Side-chain swaps in a minibinder for Cadherin-18

A tryptophan near the start of the chain is the most distinctive residue of this site on a cadherin domain of human Cadherin-18. The starting binder has 94 residues and meets the site mainly through two helices. All structures and binding outcomes here are computed, with no experiment behind them.

Target: GWVWNQFFVLEEHMGPDPQYVGKLHSNSDKGDGSVKYILTGEGAGTIFIIDDTTGDIHSTKSLDREQKTHYVLHAQAIDRRTNKPLEPESEFIIKVQDINDNAPKF

Starting binder: SNGSDDAADAEIFRQIMENIEYIRQKVQQIDPDELDEGQVKNAVNHIAQIMKLAKRIKNPRYRRQAQEAIRDLMDMLAGYPIFDDDLAELRAQS

The predicted pose of the binder on its target:
């Protein structure tokens, strides 16, 4: 099954350095490379990039909470040998977290 | 700080407390026999993120309260040996 259905990224004002978002992880994954993770939904493949073997997700650009406070995505886990789903497809959310990074204004 | 900074800090504090409860609920939901390194990685990443948020709070009372709540969460996780190495690393960052 899936446990984590929310992930967080910090709002950043600097350039598009990758930020680690989180890991898609099926309880059926034994760490032997037999699971393929598929990410779909808002920003999938453009803003959010997944390693389909490990399930690790990174963002590819700085995020602005004023433009979009959250992204709705979908997770799939597929057995590479049989090409059959190991889990029901599940919705998850990547939330953009605000930081209080205001400098004094002159 | 001024009133605008305090309002921003209060919202960040609320988000941290909400995230702490989320992490607690998810870890406690997992059968101890099914708690594996993948689940640990997600929990540790969430904690690292809220620690970064707490460092950005300018109001010292909110920051201190957030840090205490994060420490309490890590103390709860210390009851699960699988977290030992990751907790040691997180505590070194604080």
């Amino acid at each position: 099954g899936w446990v984590w259905n929310q992930f967080f990224v910090l709002e950043e004002h600097m350039g598009p350095d990758p930020q680690y978002v989180g890991k898609l992880h099926s309880n059926s994954d034994k760490g032997d490379g037999s699971v393929k993770y598929i990410l779909t939904g808002e920003g999938a493949g453009t803003i959010f990039i997944i390693d389909d073997t490990t399930g690790d997700i990174h963002s590819t650009k700085s995020l602005d909470r004023e433009q979009k406070t959250h992204y709705v995505l979908h997770a799939q886990a597929i057995d590479r040998r049989t090409n059959k789903p190991l889990e029901p497809e599940s919705e998850f959310i990547i939330k953009v977290q605000d930081i209080n990074d205001n400098a004094p204004k002159f | 700080s001024n009133g605008s900074d305090d309002a921003a800090d209060a919202e960040i504090f609320r988000q941290i407390m909400e995230n702490i409860e989320y992490i607690r609920q998810k870890v406690q939901q997992i059968d101890p026999d099914e708690l594996d390194e993948g689940q640990v990685k997600n929990a540790v990443n969430h904690i690292a993120q809220i620690m970064k948020l707490a460092k950005r709070i300018k109001n010292p009372r909110y920051r201190r309260q957030a840090q205490e709540a994060i420490r309490d969460l890590m103390d709860m996780l210390a009851g699960y040996p699988i977290f030992d190495d990751d907790l040691a690393e997180l505590r070194a960052q604080s």

Each variant is made from, and compared with, the best design so far, called the baseline.

What would you expect from Y22F+R56Q?

Result: Expect much weaker binding. In helix 1, binder Phe22 still lies against target Trp4 and Gln6 but loses the tyrosine's hydrogen bonds to Asn5 and Gln6. In helix 2, binder Gln56 gives up a salt bridge to target Asp101. Either loss could matter.

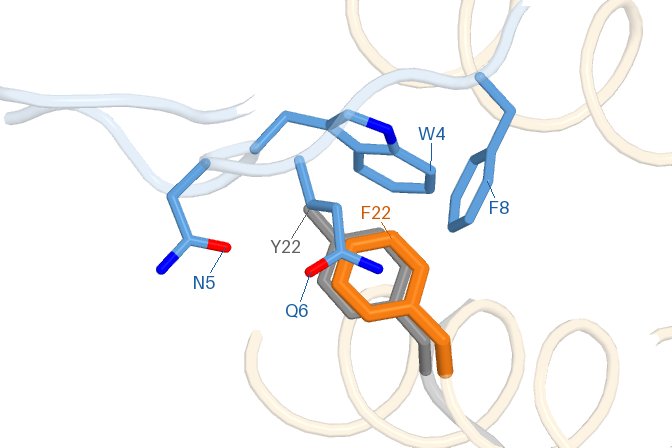
Y22F beside target Trp4, Asn5, Gln6 and Phe8, with the old side chain gray, the new one orange and target residues blue. Dashes in these pictures mark polar contacts in a single prediction; some don't hold up in repeat predictions, and the text doesn't count them.

What happens to binding with Y22R?

Result: Predicted binding falls sharply. The binder cannot be placed reliably, so its new contacts are unknown. A flexible, charged arginine is plausibly a poor substitute for a ring resting on target Trp4.

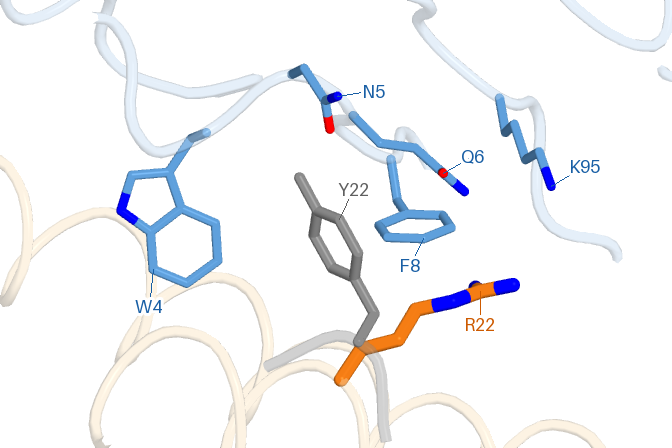
Y22R with target Trp4, Asn5, Gln6 and Phe8.

What is the call on G38Q: keep, cut or indifferent?

Result: Cut; modelled binding is far worse. The helix 2 glycine only grazes target Lys23 and His25, while glutamine touches both and hydrogen-bonds to Lys23. Binder Asp36 and Gln39 lose their packing against His25, however, suggesting that the added bulk displaces its neighbors.

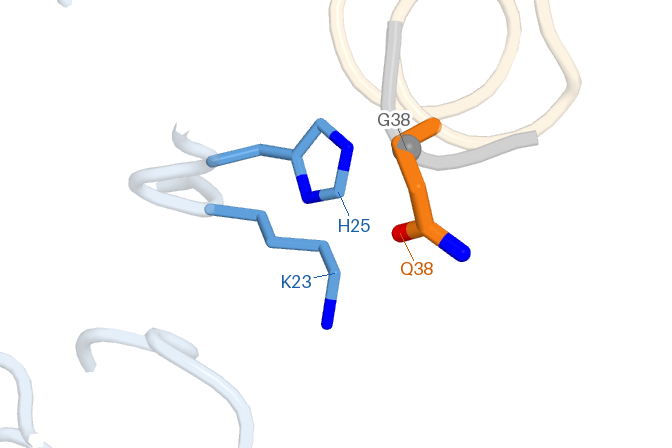
G38Q with target Lys23 and His25.

Is binding impaired by Y22H?

Result: Yes, severely, in the prediction. Histidine touches target Gln6 and Phe8 but loses Trp4 and the tyrosine's hydrogen bonds. The smaller ring apparently lacks the reach to do both jobs.

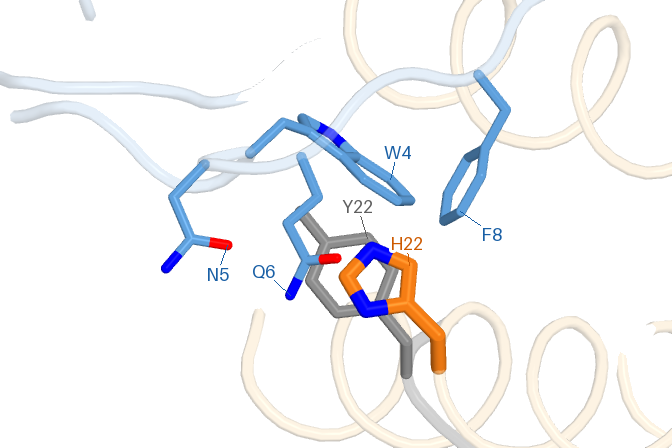
Y22H with target Trp4, Asn5, Gln6 and Phe8.

Does K41M+R56A compromise recognition of the target?

Result: No, predicted recognition is about the same, and the baseline stays. These helix 2 swaps remove salt bridges to target Asp56 and Asp101, while the methionine preserves contact with target Tyr20. Both bridges seem dispensable, as charge pairs exposed to water often are.

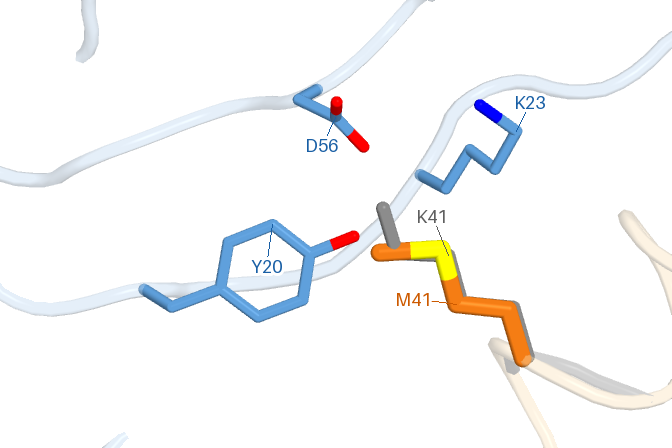
K41M with target Tyr20, Lys23 and Asp56.

What is D5N+I30A likely to do to binding?

Result: It is predicted to diminish it greatly. Binder Asn5, in helix 1, gains a hydrogen bond to target Asn102, but trimming binder Ile30 removes a loop contact with target Val3. Lost hydrophobic packing may be the cost, though the two swaps cannot be separated.

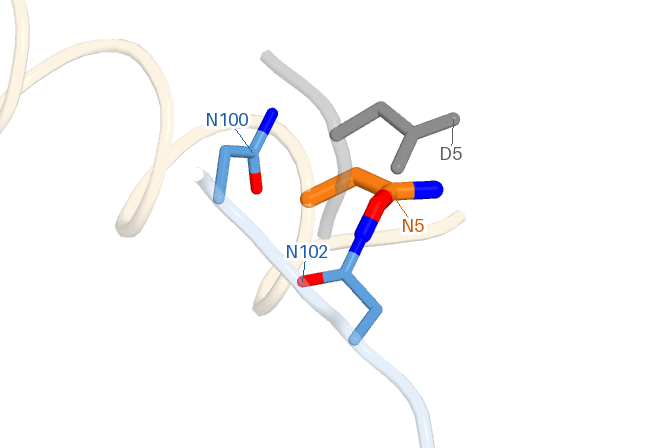
D5N with target Asn100 and Asn102.

What would you expect from K26Y+N45Q?

Result: Expect far weaker binding. In the baseline, binder Lys26 in helix 1 and Asn45 in helix 2 hydrogen-bond to the target backbone at Val3 and Val21, respectively. The variant has no dependable bound arrangement, so contacts cannot explain the drop.

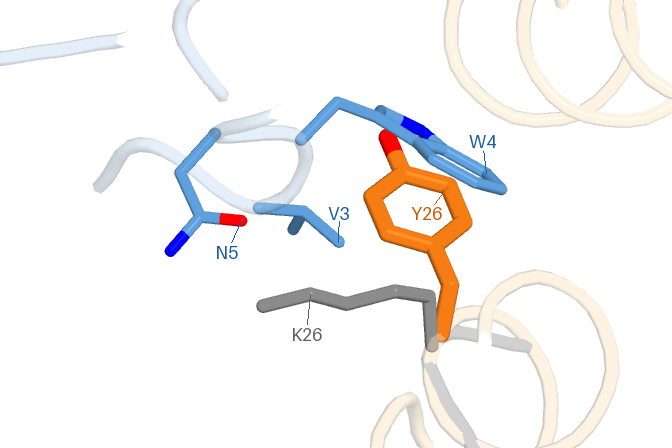
K26Y laid onto the earlier design's pose, with target Val3, Trp4 and Asn5.

What happens to binding with N19M?

Result: Predicted binding increases, and this variant becomes the baseline. In helix 1, methionine keeps the asparagine's contact with target Phe8 and also reaches Gln97. A longer, nonpolar side chain probably suits the aromatic surface better. Elsewhere, binder Glu11 gains a salt bridge to target Arg65.

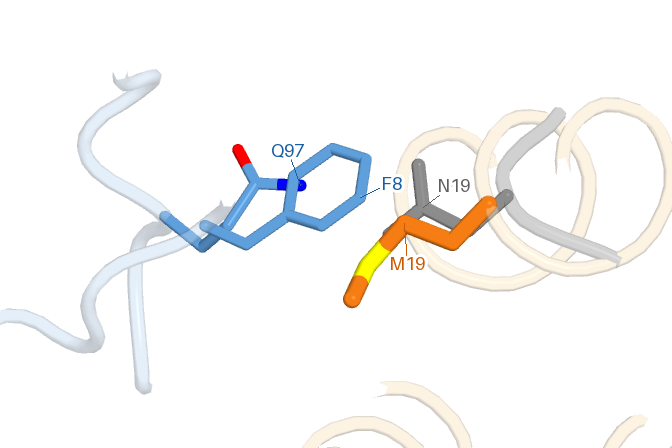
N19M with target Phe8 and Gln97.

Keep, cut or indifferent on Q39T?

Result: Cut; computed binding worsens greatly. Binder Gln39, in helix 2, rests against target Val3 and His25 and hydrogen-bonds to Trp4 and Asn27. Threonine holds only Trp4 and seems too short to link the two target loops.

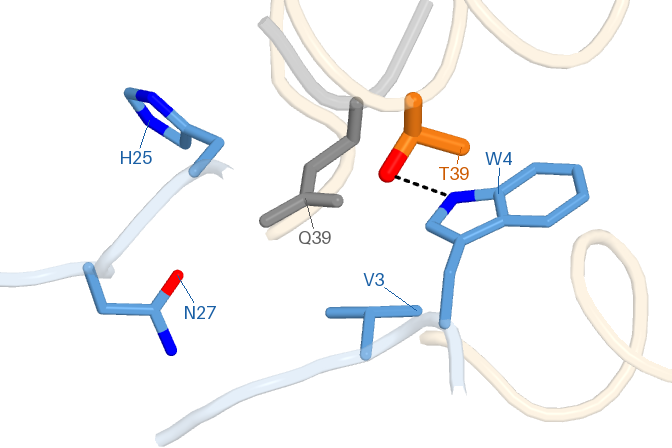
Q39T with target Val3, Trp4, His25 and Asn27.

Is binding impaired by H46N?

Result: Yes, the predicted loss is large. Binder His46, in helix 2, nestles against target Trp4, Phe7 and Phe8, whereas asparagine merely brushes Trp4 and Phe8. This aromatic cluster appears to need the broader surface of a ring.

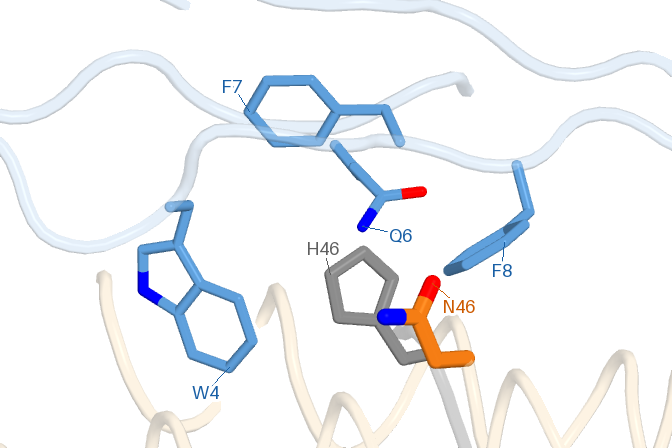
H46N with target Trp4, Gln6, Phe7 and Phe8.

Does Y22F alone compromise recognition?

Result: Yes, modelled recognition suffers badly. Phenylalanine retains packing with target Trp4, Gln6 and Phe8, but the hydrogen bonds to the Asn5 side chain and the backbone of Asn5 and Gln6 vanish. Since only a hydroxyl is removed, those bonds look central to the tyrosine's role.

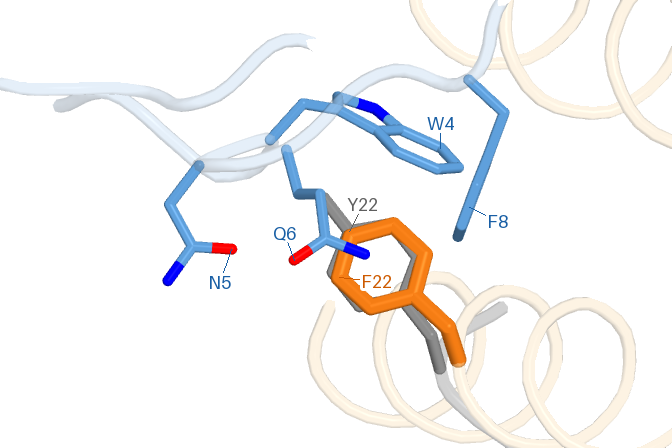
Y22F with target Trp4, Asn5, Gln6 and Phe8.

What is E11R+K26V likely to do to binding?

Result: It is predicted to enhance it, and both helix 1 swaps join the baseline. Reversing the charge at binder position 11 trades a salt bridge with target Arg65 for one with Asp98. Binder Val26 loses the lysine's hydrogen bond to target Val3 but stays against Trp4, which binder Ile23 now touches too. Better charge pairing, a more hydrophobic setting for the tryptophan, or both could be responsible.

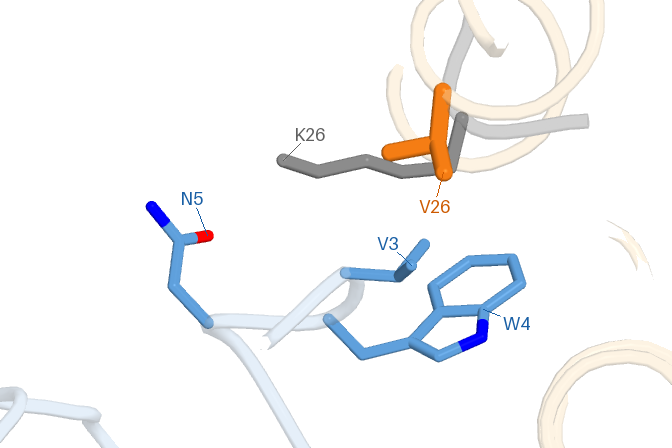
K26V with target Val3, Trp4 and Asn5.

What would you expect from I23F+N45Y?

Result: Expect much weaker binding. Binder Phe23, in helix 1, still meets target Trp4, and binder Tyr45 hydrogen-bonds to the target backbone at Tyr20 instead of Val21. Binder Gln39 loses hydrogen bonds to target Trp4 and His25, so one or both larger rings may disturb the fit.

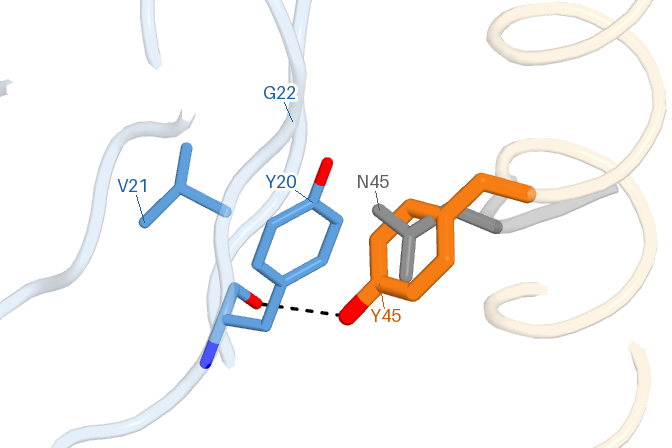
N45Y with target Tyr20, Val21 and Gly22.

What happens to binding with D36E?

Result: Predicted binding stays about level, and the swap is not carried forward. The longer acid in this binder loop keeps the hydrogen bond to target His25 while its packing shifts from His25 to Asn27, apparently an even trade.

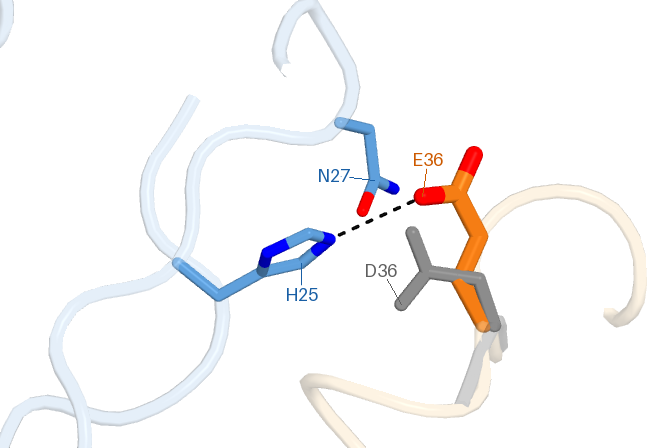
D36E with target His25 and Asn27.

What is the call on M19Q+K41A: keep, cut or indifferent?

Result: Cut; predicted binding is far worse. Binder Gln19 touches target Phe8 but no longer Gln97, and binder Ala41 cannot pair with target Asp56. That salt bridge seems expendable in K41M+R56A, which casts suspicion on the lost methionine without isolating it.

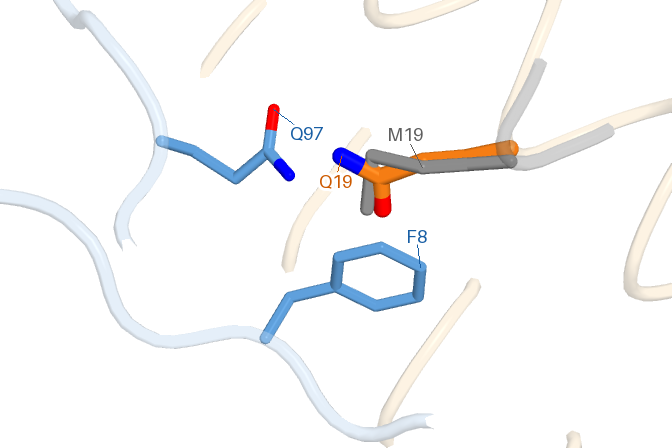
M19Q with target Phe8 and Gln97.

Is binding impaired by Y22W+G38E?

Result: Yes, computed binding drops steeply. Binder Trp22 keeps a hydrogen bond to the target backbone at Gln6 but loses those to Asn5, along with the Trp4 contact. Binder Glu38 gains a salt bridge to target Lys23, yet binder Asp36 lets go of target His25. Both patterns echo earlier swaps at these positions, and either could contribute.

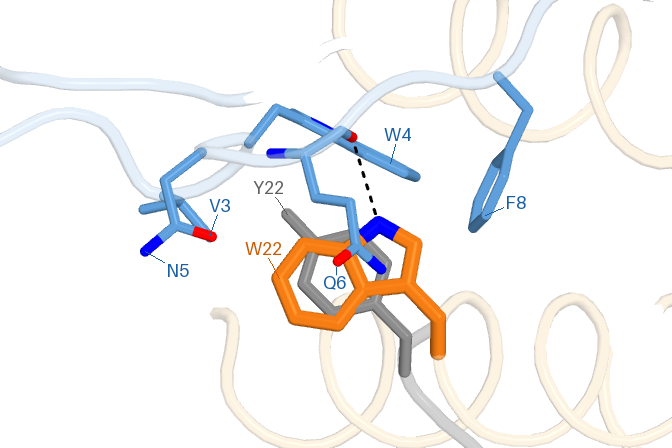
Y22W with target Val3, Trp4, Asn5, Gln6 and Phe8.

Does D9S+Q49L compromise recognition?

Result: No, predicted recognition is roughly unchanged, so the baseline stands. In helix 1, binder Ser9 hydrogen-bonds to target Asp101 instead of Asn100. In helix 2, binder Leu49 gives up a hydrogen bond to the target backbone at Phe8 but spreads across Phe8, Val9 and Leu10, which may compensate.

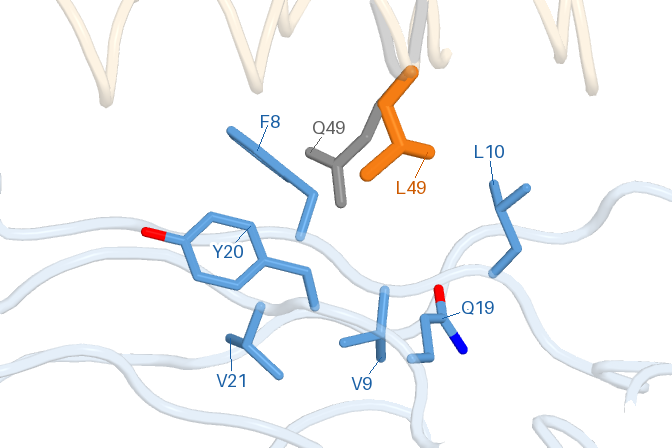
Q49L with target Phe8, Val9 and Leu10.

The best design overall carries E11R+N19M+K26V. It has a confidently modelled interface and is predicted to bind far better than the starting binder.

Final binder: SNGSDDAADARIFRQIMEMIEYIRQVVQQIDPDELDEGQVKNAVNHIAQIMKLAKRIKNPRYRRQAQEAIRDLMDMLAGYPIFDDDLAELRAQS

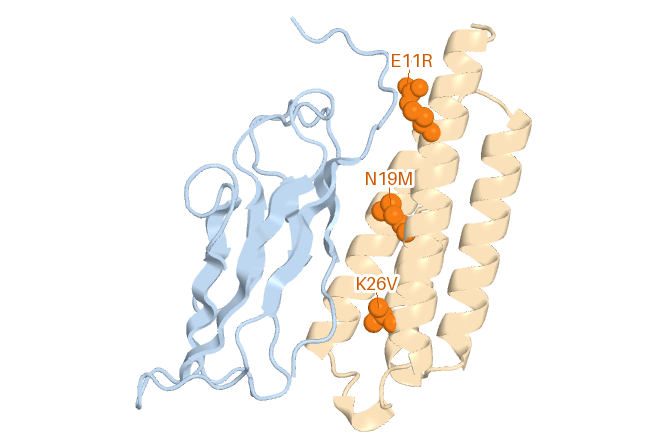
The whole final complex, with the target pale blue, the binder pale orange and the side chains changed by E11R+N19M+K26V as orange spheres.

What does this target want from a binder?

The predictions favor enclosing target Trp4 and the nearby phenylalanines while hydrogen-bonding to the surrounding backbone. Three binder residues have the clearest support: Tyr22 for its ring and hydroxyl, Gln39 for its polar reach between target loops, and His46 for its fit against the aromatic cluster. Methionine is favored at binder position 19, over target Phe8 and Gln97. Binder Arg11 and Val26 are favored as a pair, facing target Asp98 and Trp4.

The predictions argue against replacing binder Tyr22, shrinking Gln39 or His46, or putting a long side chain at Gly38, even when it adds contacts. Larger residues at binder positions 23, 26 and 45, and a smaller one at 30, also look risky, though that evidence comes only from paired swaps. Binder positions 9, 36, 41, 49 and 56 each tolerate at least one substitution, with no predicted gain.